# Side-chain replacements in a minibinder against ribosomal protein bS18B

The target is small ribosomal subunit protein bS18B from Mycobacterium tuberculosis: MAAKSARKGPTKAKKNLLDSLGVESVDYKDTATLRVFISDRGKIRSRGVTGLTVQQQRQVAQAIKNAREMALLPYPGQDRQRRAALCP

The starting design is an 87-residue minibinder: PPNESEEEREEREDRMFELYDDAMNMVEDVFERNGFEDLYDRLFDVLVDGGSIDYYISILEEGLERGREDPELREIVREAIRRLRAQ

A model of the two together, with the target as the first chain:
Amino acid sequence: MAAKSARKGPTKAKKNLLDSLGVESVDYKDTATLRVFISDRGKIRSRGVTGLTVQQQRQVAQAIKNAREMALLPYPGQDRQRRAALCP
Amino acid sequence: PPNESEEEREEREDRMFELYDDAMNMVEDVFERNGFEDLYDRLFDVLVDGGSIDYYISILEEGLERGREDPELREIVREAIRRLRAQ
């Protein structure tokens, strides 16, 4: 009766977040999806968090840069300053 | 070089992207807590646009100087530079 399995599995599964969303690629206009891959400061999340392949991470990084240039996403650090400046 | 195949170019670009991405992951927390957003943005530009490894290292060295009061930052950034130079 000692067949109880030990709880020694990993604490976190590294899921590919693109697979979880069911999308093949991310467009820079899709800021809702892009926000999944960035921190609250607008930085791209590491591959350890996102679970993306190198090629997927590269596509997401390009999309984030394009979105920033189109003023759809903030640059790192600007969110903090804009929040203080835009407090109504 | 002009005789490099497209496959060789893409493989080199992927390797460099992975090196830069790994270094950014290493320094992310210490740069964030020290407020080095401008340096992080420059690292990100190289990650996306490509660039020389020496330029990437120079950005990290700037962070090392600005964050000299944070011993954990110094240790982590020096390790990141060491790994990049091993290439």

The site is strongly basic. The target's Arg41, Lys43, Arg47, Arg58, Lys65 and Arg68 lie among nonpolar residues, notably Ile44 in a loop and Val54, Ala61 and Ile64 on a helical stretch. The binder faces them with its first two helices, both rich in acidic side chains.

Every structure and every effect on binding here is computed, not measured. Each candidate is made from the working design, the best so far, and compared with it.

## Asn25 to Gln

Asn25, on the binder's first helix, rests against the target's Ser46. Lengthening it to Gln leaves predicted affinity essentially unchanged, and the starting design stays in place.

Gln25 keeps Ser46 and also reaches the target's Arg47. Elsewhere, binder Glu28 gains a salt bridge to target Lys43, while binder Asp41 loses its bridge to Arg68. The gains and losses may simply cancel.

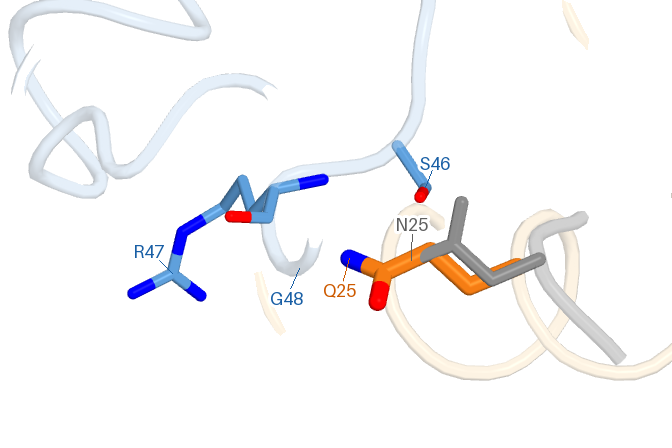
Binder Asn25 (gray) to Gln (orange), with the target's Ser46, Arg47 and Gly48 in blue. Throughout, dashed lines are the polar contacts of just the one model drawn; the text goes by what most predictions agree on, which may be fewer bonds.

## Asp14 to Asn and Glu37 to Asp

Binder Asp14 forms a salt bridge with the target's Arg58, and Glu37, on the second helix, lies against the target's Pro76 and Gly77. With the first changed to Asn and the second to Asp, predicted affinity is higher, and this becomes the working design.

Asn14 hydrogen-bonds to Arg58 and touches the target's Val54. Asp37 now pairs with target Arg41, plausibly a better partner for a carboxylate than proline or glycine. The bridge from binder Asp41 to Arg68 is lost. Because the replacements come together, neither can be given the credit.

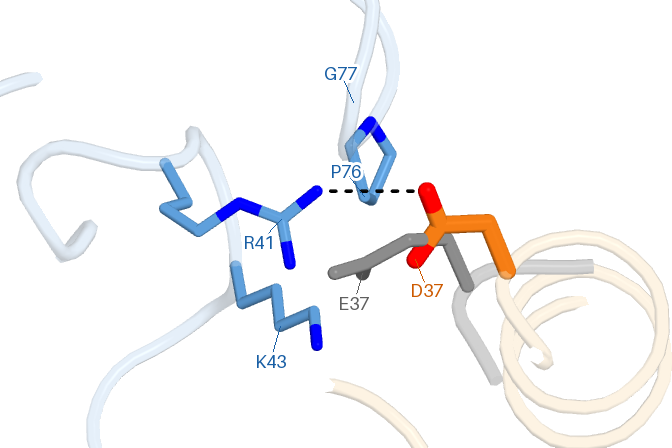
Binder Glu37 to Asp, with the target's Arg41, Lys43, Pro76 and Gly77.

## Glu18 to Tyr

Tyr replaces binder Glu18, which bridges to the target's Arg47 and leans on its Val54. Predicted affinity is far lower, and the candidate is set aside.

The binder can no longer be placed reliably, so there are no new contacts to interpret. Losing the charge beside Arg47 probably hurts, and the bulky ring may add to the cost.

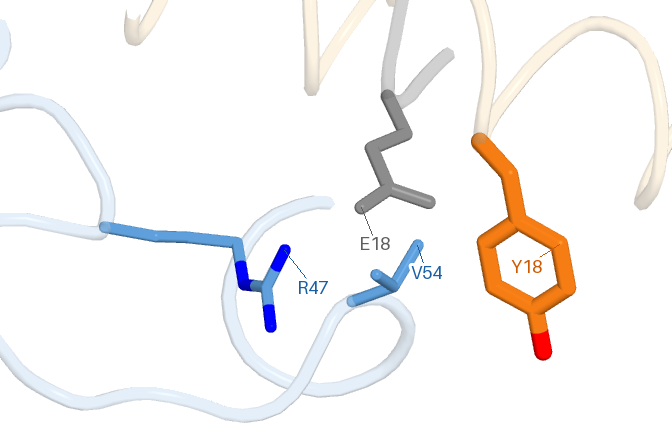
Binder Glu18 to Tyr, with the target's Arg47 and Val54.

## Phe44 to Tyr

On the second helix, binder Phe44 sits against the target's Ile44, Ala61, Ile64 and Lys65. Changing it to Tyr adds a hydroxyl at the tip of the ring. Predicted affinity drops sharply, so Phe stays.

The resulting pose is uncertain. A likely difficulty is that a hydroxyl in this largely nonpolar patch must shed water and find both room and a hydrogen-bond partner.

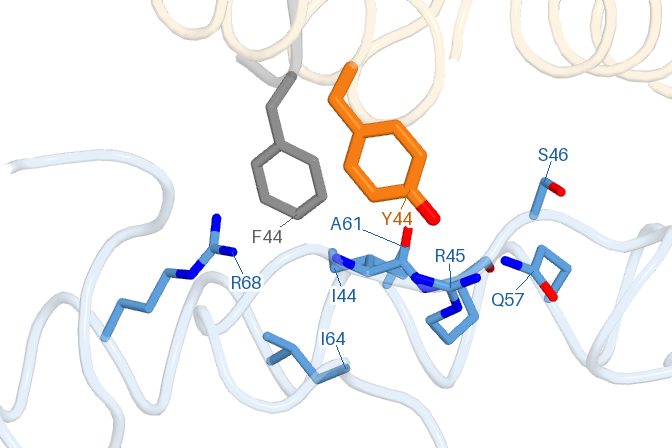
Binder Phe44 to Tyr, with target residues including Ile44, Gln57, Ala61 and Ile64.

## Phe17 to Gln

This candidate puts Gln in place of binder Phe17, whose ring covers the target's Val54, Gln57, Arg58 and Ala61. It has much lower predicted affinity and is not kept.

No dependable binding arrangement emerges. Presumably a flexible, polar amide cannot supply the broad nonpolar face that the ring lays along the target helix.

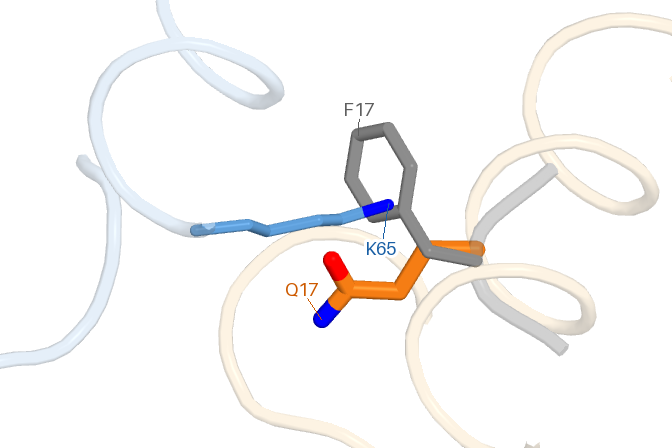
Binder Phe17 to Gln, with the old binder superposed on the new pose and the target's Lys65 shown.

## Asn14 to Trp

Binder Asn14, which touches the target's Val54 and hydrogen-bonds to its Arg58, becomes Trp. The result is far lower predicted affinity, and the working design keeps Asn.

The binder's position is too doubtful to show why. The large, rigid indole may not fit between the binder's first helix and the target.

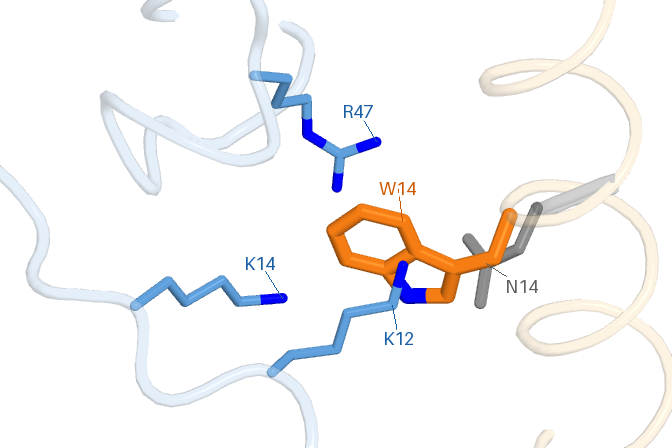
Binder Asn14 to Trp, with the old binder overlaid on the new pose and the target's Lys12, Lys14 and Arg47 shown.

## Val48 to Asn

Binder Val48 nestles against the target's Ala61, Gln62 and Lys65. With Asn there, predicted affinity falls steeply, and Val is retained.

The modelled complex is unreliable. Since the two side chains are similar in size, polarity is the likelier problem: an amide is a poor match for an alanine methyl and the hydrocarbon stem of a lysine.

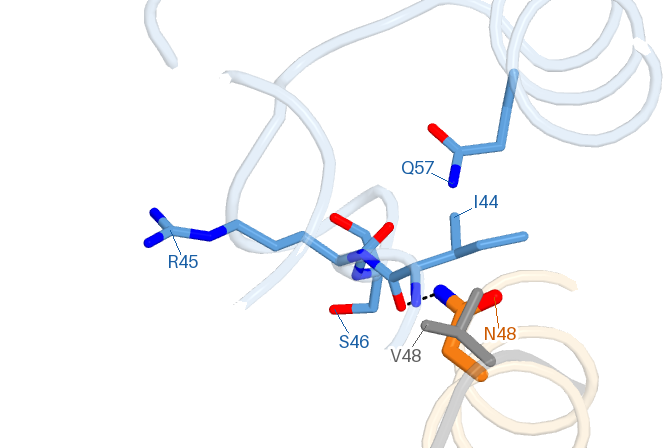
Binder Val48 to Asn, with the old binder superposed on the new pose and the target's Ile44, Arg45, Ser46 and Gln57 shown.

## Glu18 to Val

Here Val takes the place of binder Glu18, the neighbour of the target's Arg47 and Val54. Predicted affinity is lower, so Glu remains.

Val18 still touches Val54 but gives up Arg47. Farther away, binder Asp37 gains a hydrogen bond to target Gln81, and binder Glu32 loses a salt bridge to Lys43. Both Val and Tyr remove the charge at position 18, which suggests that it matters. The smaller Val may cost less because it is easier to accommodate.

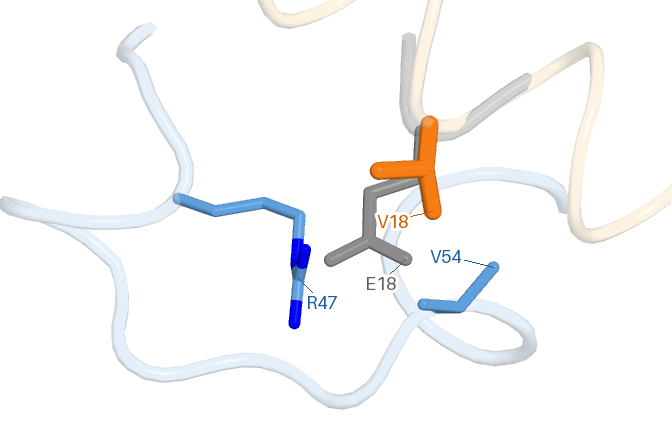
Binder Glu18 to Val, with the target's Arg47 and Val54.

## Asp37 to Trp and Phe44 to Trp

Trp replaces both binder Asp37, paired with the target's Arg41, and Phe44, seated on the target's Ile44, Ala61, Ile64 and Lys65. Predicted affinity is much lower, and neither replacement goes forward.

There is no trustworthy pose to inspect. The lost charge at 37, crowding at 44, or both could be responsible.

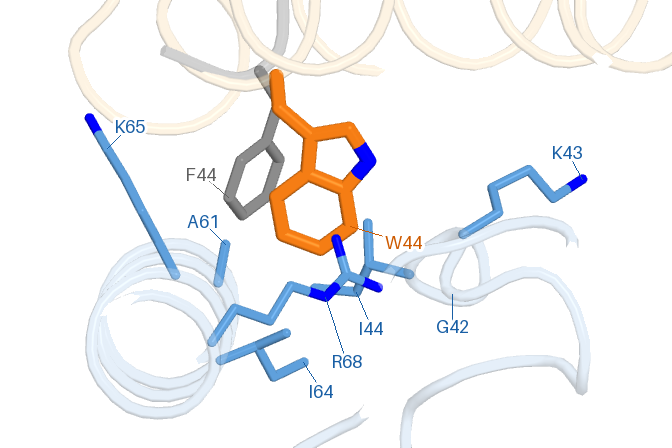
Binder Phe44 to Trp, with target residues including Ile44, Ala61, Ile64 and Lys65.

## Glu32 to Asp

Binder Glu32 lies along the target's Arg41 and forms salt bridges with it and with Lys43. Shortening it to Asp gives higher predicted affinity, and the replacement joins the working design.

Asp32 has the same partners, so the contacts do not explain the gain. One possibility is that the shorter side chain gives up less freedom when it pairs with this loop.

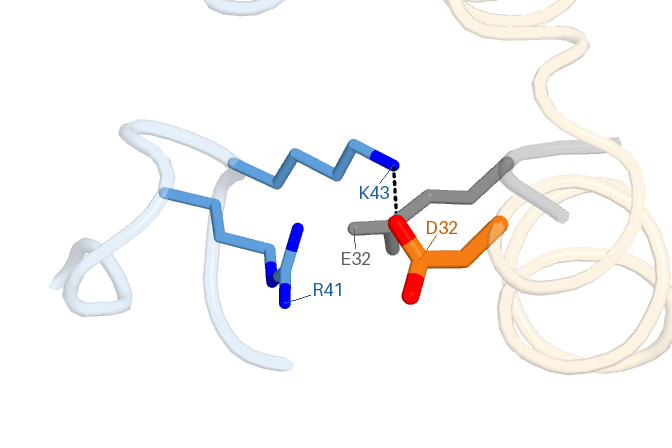
Binder Glu32 to Asp, with the target's Arg41 and Lys43.

## Asn14 to Leu

Leu now replaces binder Asn14, which contacts the target's Val54 and Arg58. Predicted affinity rises, and Leu14 is carried forward.

The hydrogen bond to Arg58 is gone, and the new side chain fits against the target's Val54 and Gln55. It probably extends the nonpolar surface of binder Phe17, a turn away, without the bulk of Trp. Arg58 still has an acidic partner in binder Glu13.

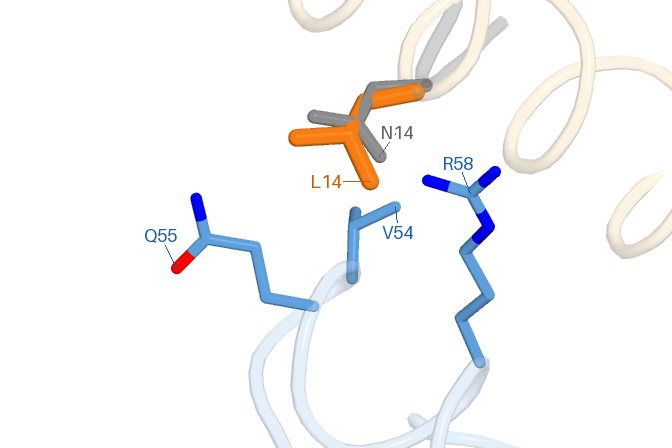
Binder Asn14 to Leu, with the target's Val54, Gln55 and Arg58.

## Phe17 to Leu

Binder Phe17, spanning the target's Val54, Gln57, Arg58 and Ala61, is changed to Leu. Predicted affinity comes out far lower, and the ring is kept.

Leu17 reaches only Val54 and Arg58, and the binder shifts. Its Asp21 and Glu28 pick up contacts, but its Leu14 leaves Val54, and its Glu13 and Glu18 lose their bridges to target Arg58 and Arg47. Taken with the Gln candidate, this suggests that the ring's size and shape matter as well as its hydrophobicity.

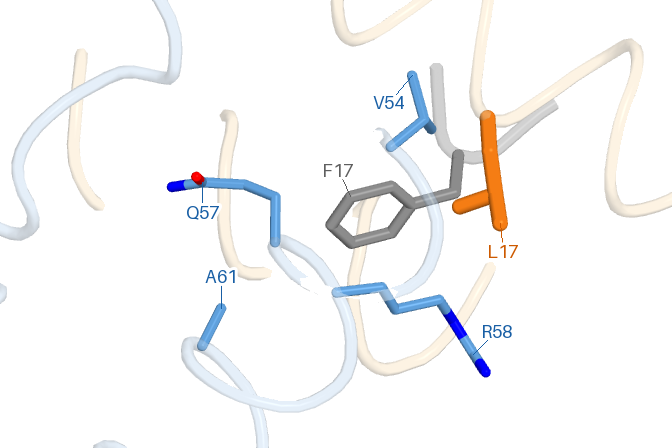
Binder Phe17 to Leu, with the target's Val54, Gln57, Arg58 and Ala61.

## Met24 to Leu and Phe44 to Tyr

Binder Met24, which only grazes the target's Ile44, becomes Leu, while Phe44, on the target's Ile44, Ala61, Ile64 and Lys65, becomes Tyr. Together they give much lower predicted affinity, and both are discarded.

Leu24 makes no consistent contact with the target. Tyr44 keeps Ile44 and hydrogen-bonds to target Gln57 but leaves the rest of its patch. Among other rearrangements, binder Phe17 loses Ala61. Tyr44 alone was very costly earlier, so it is the likelier cause, although a contribution from Leu24 cannot be excluded.

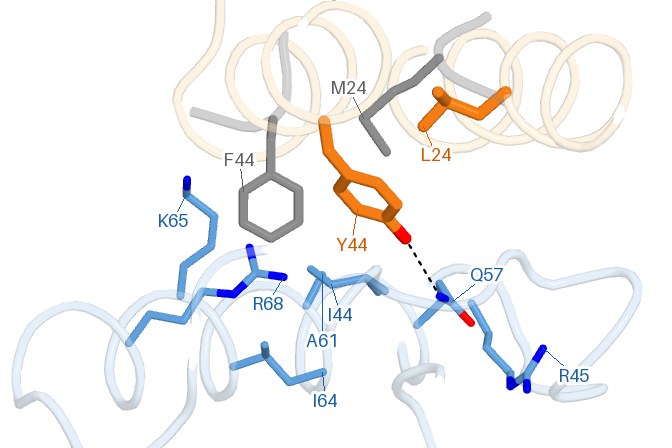
Binder Phe44 to Tyr and Met24 to Leu, with target residues including Ile44, Gln57, Ala61 and Ile64.

## Asp45 to Trp

Binder Asp45 forms a salt bridge with the target's Lys65. With Trp in its place, predicted affinity is lower, and the working design is unchanged.

The indole lies against the target's Lys65 and Glu69. Binder Asp37 gains a bridge to target Arg41 and binder Asp41 touches Tyr75, but binder Glu18 loses its bridge to Arg47. The added contacts apparently do not repay the lost charge pairs.

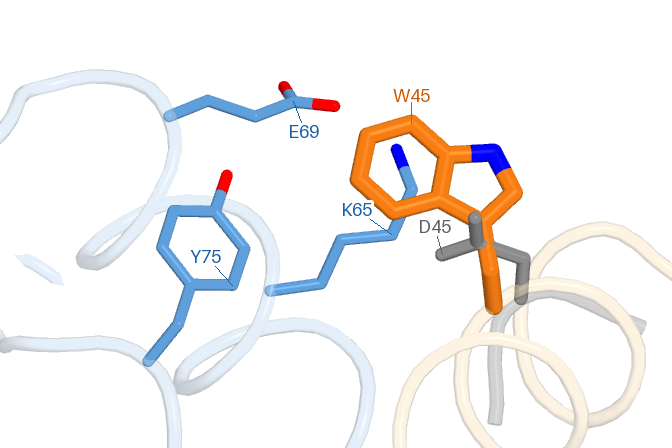
Binder Asp45 to Trp, with the target's Lys65, Glu69 and Tyr75.

## The resulting design

The best design overall is: PPNESEEEREERELRMFELYDDAMNMVEDVFDRNGFDDLYDRLFDVLVDGGSIDYYISILEEGLERGREDPELREIVREAIRRLRAQ

It differs from the start by Asp14 to Leu, Glu32 to Asp and Glu37 to Asp. Its predicted affinity is far higher than the starting design's, and its interface is modelled with confidence.

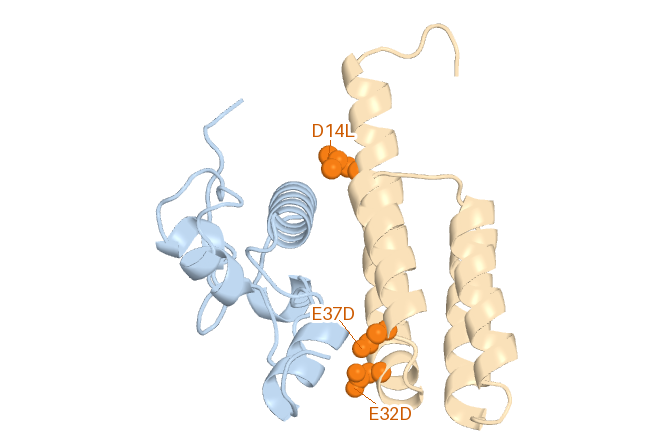
The whole final complex, with the target pale blue, the binder pale orange and the side chains that differ from the start as orange spheres.

## What this target wants from a binder

The predictions favor a nonpolar core built on binder Phe17, Phe44 and Val48, which together cover the target's Ile44, Val54, Ala61 and Ile64. Leu at binder position 14 extends that core toward the target's Gln55.

Around it they favor acidic side chains. In the final model, binder Glu10 and Glu13 meet the target's Arg58, binder Glu18, Asp21 and Asp22 meet its Arg47, and binder Asp45 and Asp49 meet its Lys65. Of these, only Glu18 and Asp45 are tested. Short Asp side chains at binder positions 32 and 37 suit the target loop carrying Arg41 and Lys43, though only Asp32 is shown to help on its own.

The predictions argue against polar groups in the core, even a hydroxyl on Phe44, and against a smaller side chain at 17, a bulky Trp at 14, or trading the acids at 18 and 45 for uncharged bulk.